Designing a minibinder for an IclR-ED domain-containing protein

The target is an IclR-ED domain-containing protein from Hydrogenophaga sp.

Target sequence: MLRALVEATVESAAYHVRQGRDRLCLYRVDSPHPVRDHARVGDLLPLGKGAGGRVLVAFDPELSEWERRDRVHYARVRADGYEALVGDRHSEIAGISVPVFRKTGELAAALTLTMPAHRYDERYVKNVLAAARELGSQLP

Starting binder: PTFFELMRRALPYAREIARIRRERRRLRRRAARGEGDGSAERDREAAPAEAAVQYRYNAVRELLDNM

Predicted structure:
Amino acid sequence: MLRALVEATVESAAYHVRQGRDRLCLYRVDSPHPVRDHARVGDLLPLGKGAGGRVLVAFDPELSEWERRDRVHYARVRADGYEALVGDRHSEIAGISVPVFRKTGELAAALTLTMPAHRYDERYVKNVLAAARELGSQLP
Amino acid sequence: PTFFELMRRALPYAREIARIRRERRRLRRRAARGEGDGSAERDREAAPAEAAVQYRYNAVRELLDNM
Repeated sequence: MLRALVEATVESAAYHVRQGRDRLCLYRVDSPHPVRDHARVGDLLPLGKGAGGRVLVAFDPELSEWERRDRVHYARVRADGYEALVGDRHSEIAGISVPVFRKTGELAAALTLTMPAHRYDERYVKNVLAAARELGSQLP
Repeated sequence: PTFFELMRRALPYAREIARIRRERRRLRRRAARGEGDGSAERDREAAPAEAAVQYRYNAVRELLDNM
């Protein structure tokens, strides 16, 4: 699943879940590129930063307090169905993140593709969306 | 085993890895400030616990990698 996404884009993919006020990387597949994002399983990042954190805020009803500070941004993320940021956590990093929904409609996670900013390609949005739908279909 | 079952197995290990790494970063920052409170020693003492949880996570990861 994540491996197929990484094979198609040659960029790193990660599955993140909310942990309190942070996002936790639960599983990732690294890009084969020597120059790549080096985040690790077990890393915690603040929800307000990064494409993955913004997707978690946008689609998790428990985080409505967070959106008060950036309502227009999160409304756009919800309308688009994804977040793509160039220079998000770091000026040299780009990310595309998509929500993974359970069959119940509940938000399960964010699936994020990360790459150096100079390799950003918005065409990858389709790859991430397809992977997230397939992944969600495997959840209860 | 399903993807969901494997993620459920992986979650507590990932949480514990995150907890240990957060504490170790805190200890390293204290040691770098020269506080002399045993922080560098406690950081080194936490390494085996981090490795043990990583090892348990890796077993679940291998199953995930093969899906």

All structures and binding outcomes here are predictions from computed models of the complex, not measurements.

1. Problem: What does M7->L + R21->L, in the binder's first helix, do? Solution: Predicted affinity is far lower, with no reliable pose. In the starting design, M7 rests against target Y15, L26 and Y27, while R21 hydrogen-bonds to target V41's backbone and forms a salt bridge with D43. Leucine can make neither polar link, but either change could be responsible.

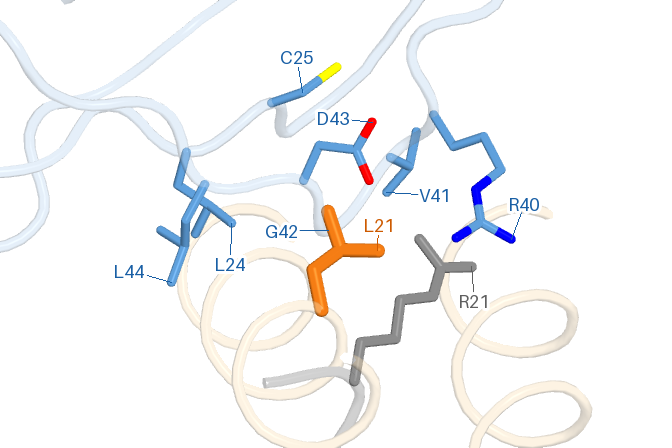
R21->L overlaid on the earlier pose near target R40, V41 and D43, with the old side chain gray, the new one orange and target residues blue. Dashes in these pictures mark polar contacts in a single prediction; the text counts only contacts that most of the models share.

2. Problem: How does R21->W + R61->Y fare? Solution: There is a large predicted loss, and the binder's placement becomes uncertain. R61, in the second helix, originally lies against target Y27 and hydrogen-bonds to R28's backbone. Stiff rings may fit poorly where flexible arginines sat.

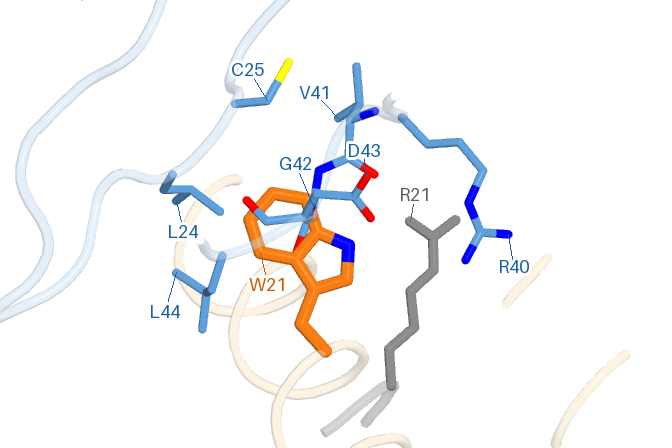
R21->W overlaid on the earlier pose near target R40, V41 and D43.

3. Problem: What about R21->E + R61->A? Solution: The modelled interaction gets stronger, making this the best design so far. Both arginines' polar links vanish: E21 only grazes target R40, and A61 only grazes Y27. Binder D65 gains a backbone hydrogen bond to Y27. Removing the positive charge beside R40 may help, though neither change is isolated.

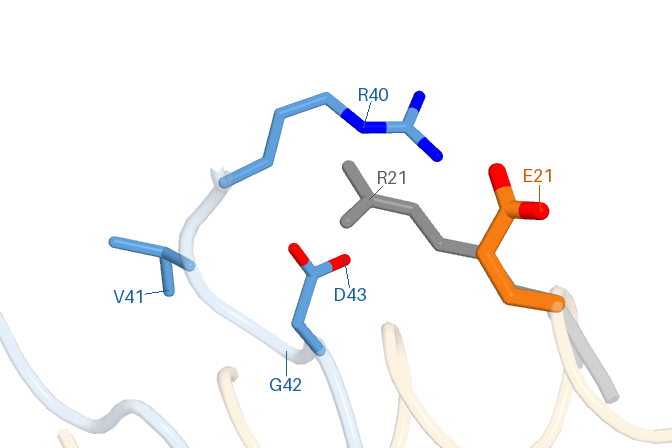
R21->E with target R40, V41 and D43.

4. Problem: What follows from M7->L + E21->L? Solution: The predicted effect is strongly negative, and no dependable pose emerges. E21 has little contact to lose, so the cause may be a greasy side chain beside charged target residues, or altered packing at binder position 7.

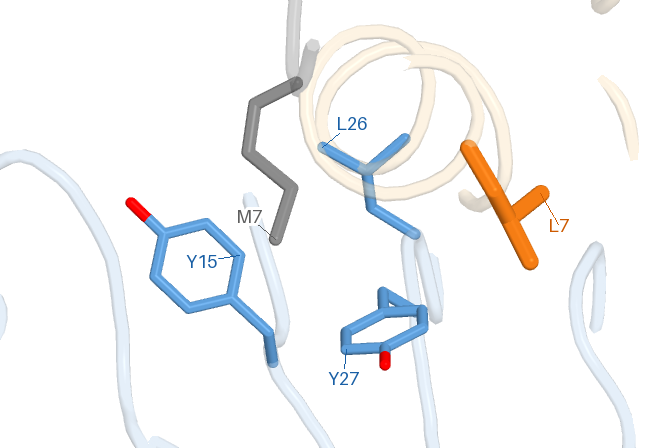
M7->L overlaid on the earlier pose near target Y15, L26 and Y27.

5. Problem: How does Y13->L + A61->K affect binding? Solution: It brings a predicted gain, and both changes are kept. K61 restores the packing on target Y27 and the hydrogen bond to R28's backbone, as suits a long chain with a donor at its tip. Binder F3 also reaches target Q138, and binder N66 bonds to target R3. Position 13 has no consistent target contact either way, so lysine is the likelier contributor.

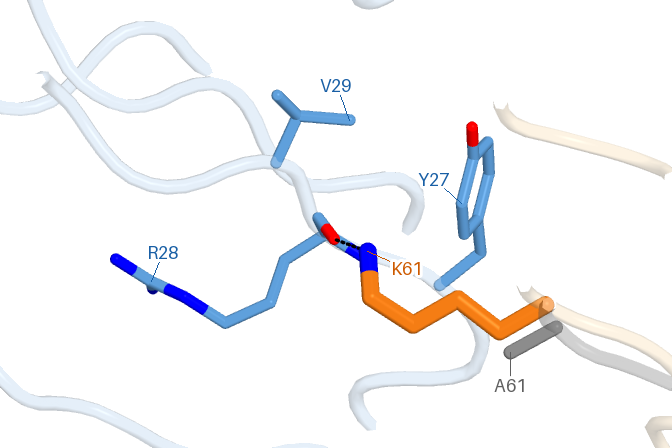
A61->K with target Y27, R28 and V29.

6. Problem: What happens with L11->V, in the first helix? Solution: Predicted affinity is lower. Valine still touches target L26, but binder A18 loses its contact with target L44. A shorter side chain, less suited to helices, may seat this helix less well.

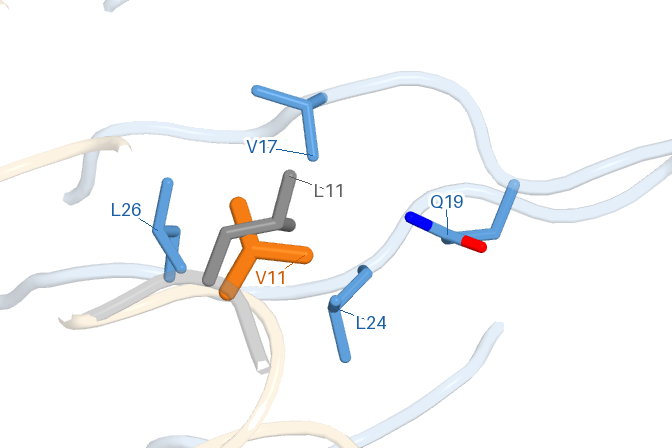
L11->V with target V17, L24 and L26.

7. Problem: How does A14->N + R22->Q turn out? Solution: It is predicted to impair binding severely, leaving no trustworthy pose. Binder A14 sits against target L26, whereas binder R22 merely brushes target L44. Crowding at position 14 is the more plausible cause.

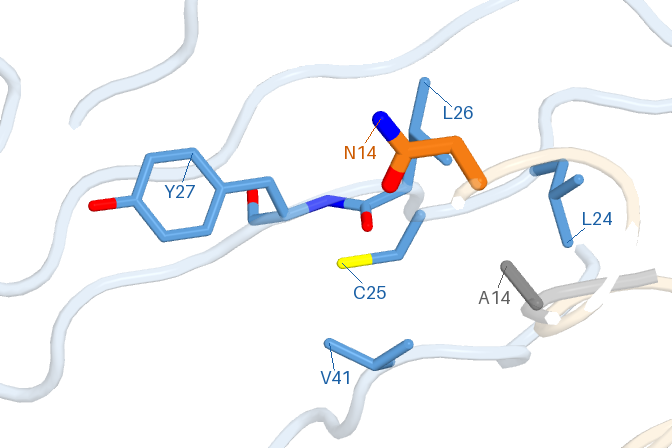
A14->N overlaid on the earlier pose near target L24, L26 and V41.

8. Problem: What does I17->W + L64->F do, with a change in each helix? Solution: The modelled interaction gets much weaker. W17 presses on target V41, which isoleucine only skimmed. F64 still meets target Y27, but that position's backbone hydrogen bond to Y27 disappears, as do D65's and the link from binder N66 to target R3. The added bulk may dislodge the binder's C-terminal end.

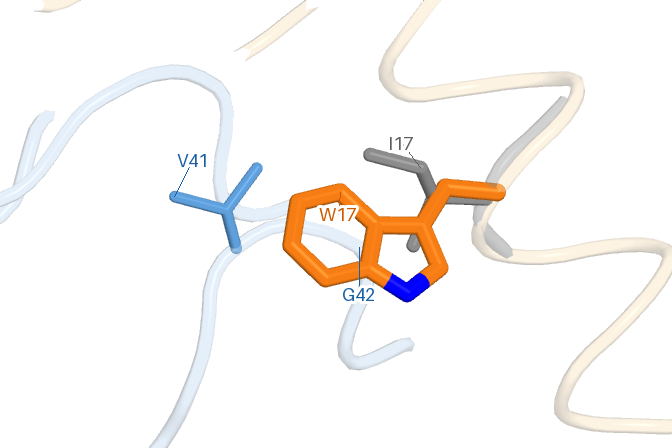
I17->W with target V41 and G42.

9. Problem: What comes of A18->R? Solution: The predicted effect is negative. Arginine keeps alanine's contacts with target G42 and L44, but binder R15 stops packing against target Q19, and binder E21 comes near the like-charged target D43. The larger residue may shift the first helix.

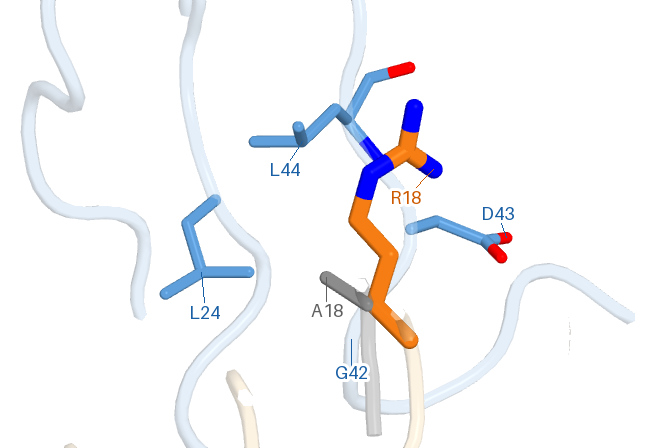
A18->R with target G42, D43 and L44.

10. Problem: What does M7->L do alone? Solution: It is predicted to improve binding and joins the best design so far. Leucine keeps target Y15 and L26 but gives up Y27, and binder D65 no longer packs against target R3. These contacts do not explain the gain. The result does point to L21 as the likely trouble in candidates 1 and 4.

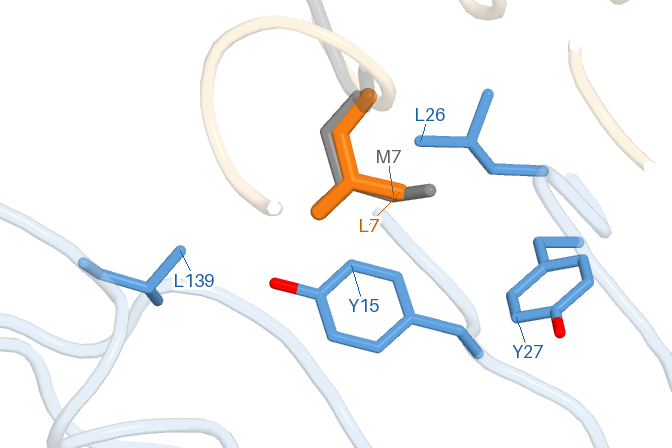
M7->L with target Y15, L26 and Y27.

11. Problem: How does F4->Y + E21->L fare? Solution: A large predicted loss follows. Y4 keeps target P140 but loses L139, and L21 scarcely reaches target G42 and D43. Despite new packing by binder I17 and L64, binder Y57 lets go of target L26 and V41, and K61 loses its bond to R28. Given the other L21 candidates, tyrosine's hydroxyl need not be the cause.

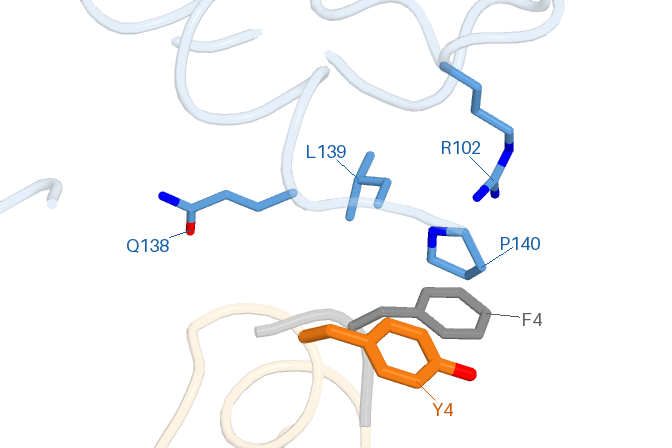
F4->Y with target L139 and P140.

12. Problem: What about E21->R + M67->A, the latter at the binder's C-terminus? Solution: Predicted affinity is essentially unchanged, and neither change is kept. R21 regains its bonds to target V41 and D43 but again sits by the positive R40, so attraction and repulsion may cancel. A67 loses the backbone hydrogen bond to target M1, while binder F3 picks up target Y27.

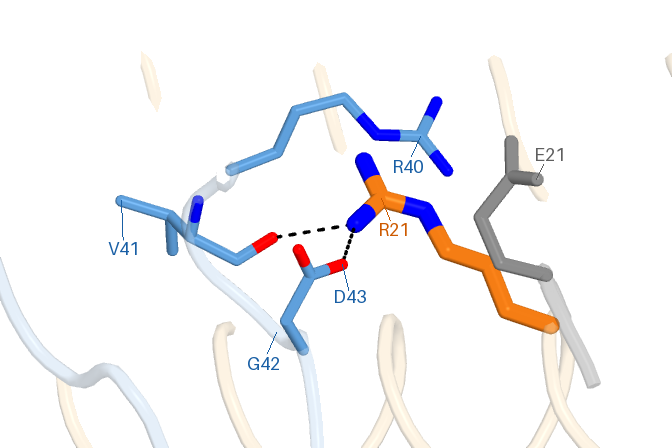
E21->R with target R40, V41 and D43.

13. Problem: What is the effect of A14->L? Solution: Predicted affinity falls sharply, and the model finds no convincing pose. Leucine is nonpolar like alanine, so size is the likely issue: the space against target L26 seems to hold little more than a methyl group.

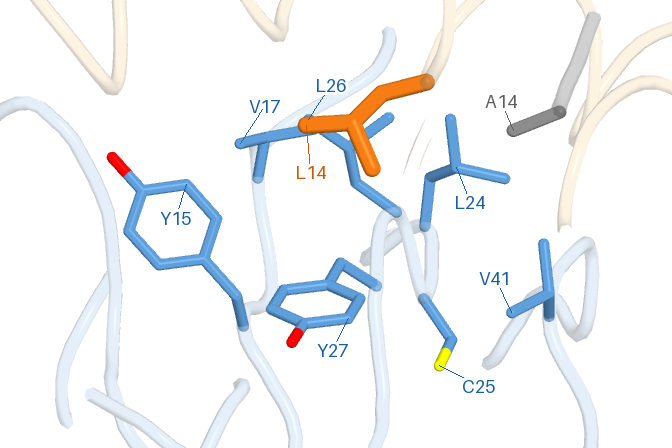
A14->L overlaid on the earlier pose near target L24, L26 and V41.

14. Problem: How does A14->T + L64->Q turn out? Solution: The modelled interaction gets far weaker, with no secure pose. Even threonine may crowd target L26, and glutamine offers target Y27 a less hydrophobic partner than leucine. Their shares cannot be separated.

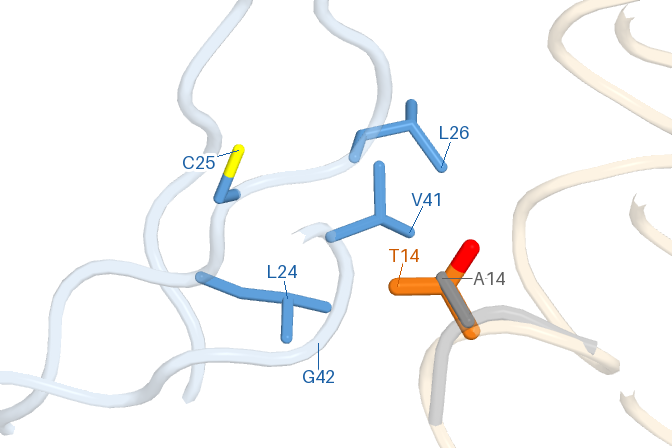
A14->T with target L24, L26 and V41.

15. Problem: What follows from L11->A + M67->L? Solution: The predicted effect is heavily negative. A11 still touches target L26, but L67 loses the bond to target M1. Binder F3, L6 and I17 find new contacts, while F4 leaves target L139 and Y57 leaves target L26 and V41. As with valine, shortening position 11 may let the binder slip.

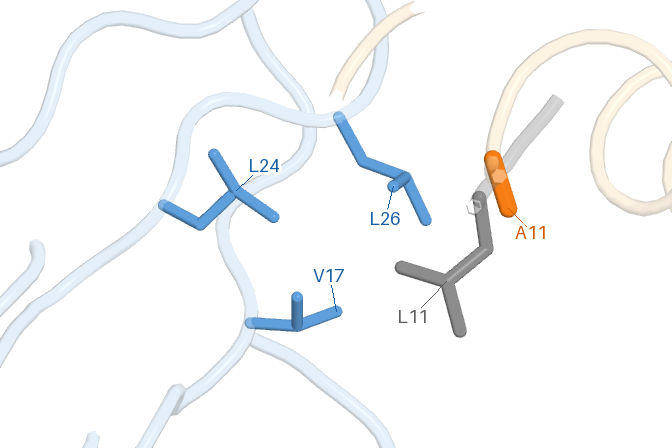
L11->A with target V17, L24 and L26.

16. Problem: What does E21->K + K61->D do? Solution: It is predicted to impair binding. K21 bonds to target V41 and D43, close to the positive R40, much as arginine did. D61 is short and cannot donate lysine's hydrogen bond, so it only skims target Y27 and R28. Binder D65's backbone bond to Y27 and N66's bond to target R3 also go, suggesting a loosened second helix.

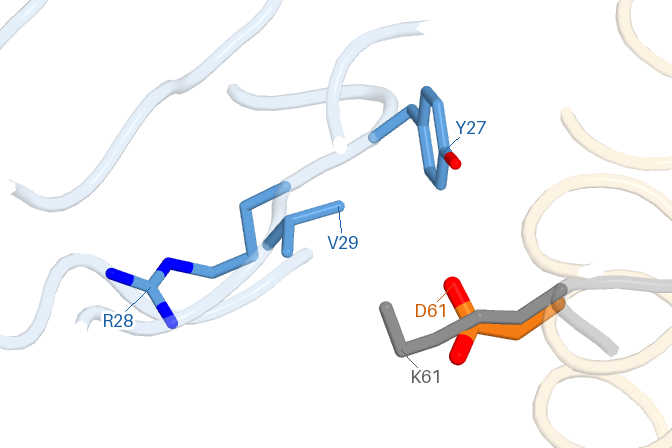
K61->D with target Y27, R28 and V29.

17. Problem: How does L64->K + D65->A fare? Solution: There is a large predicted loss. L64 packs against target Y27 and bonds to it through the backbone, and D65 hydrogen-bonds to target Y27 and R3. Neither replacement holds any lasting contact, and a new touch between binder I17 and target G42 apparently cannot compensate.

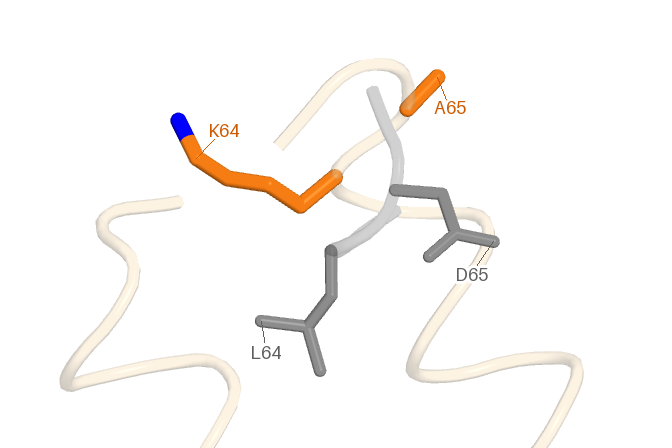
L64->K + D65->A with the old binder overlaid on the new pose, where no target residue is near enough to draw.

The best design overall is candidate 10, which carries M7->L + Y13->L + R21->E + R61->K relative to the start. Its predicted binding is much stronger than the starting design's, and its interface is modelled with confidence.

Final binder: PTFFELLRRALPLAREIARIERERRRLRRRAARGEGDGSAERDREAAPAEAAVQYRYNAVKELLDNM

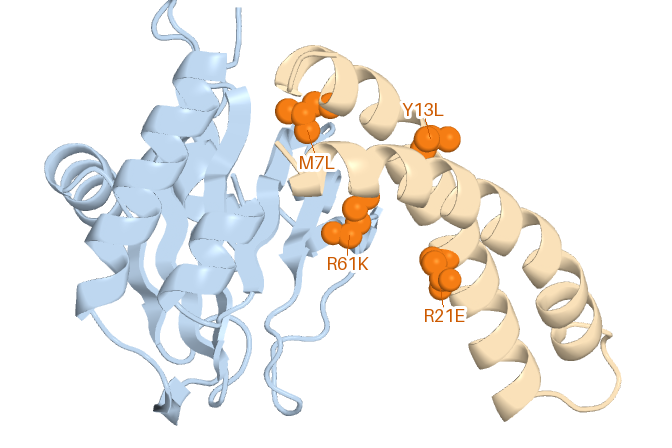
The whole final complex, with the target pale blue, the binder pale orange and side chains that differ from the start as orange spheres.

Against this target, the predictions favor a nonpolar face on the binder's first helix. F3 and F4 cover the region of target L135, L139 and P140, leucines at 7 and 11 meet target L26, and alanines at 14 and 18 sit close against target L26 and G42/L44. Binder R15 adds a hydrogen bond to target Q19.

On the second helix, they favor a mix of packing and hydrogen bonds. Y57 engages target V41 and the L26 backbone, a long donor such as lysine at 61 reaches the R28 backbone, and L64 and D65 hold target Y27. Binder N66 and M67 tie down the target's N-terminus.

The predictions disfavor enlarging binder positions 14 or 18 and shortening 11. With less certainty, because these changes came in pairs, they also disfavor leucine or tryptophan at 21, where glutamate and arginine are both tolerated, aspartate at 61, and replacing L64 or D65.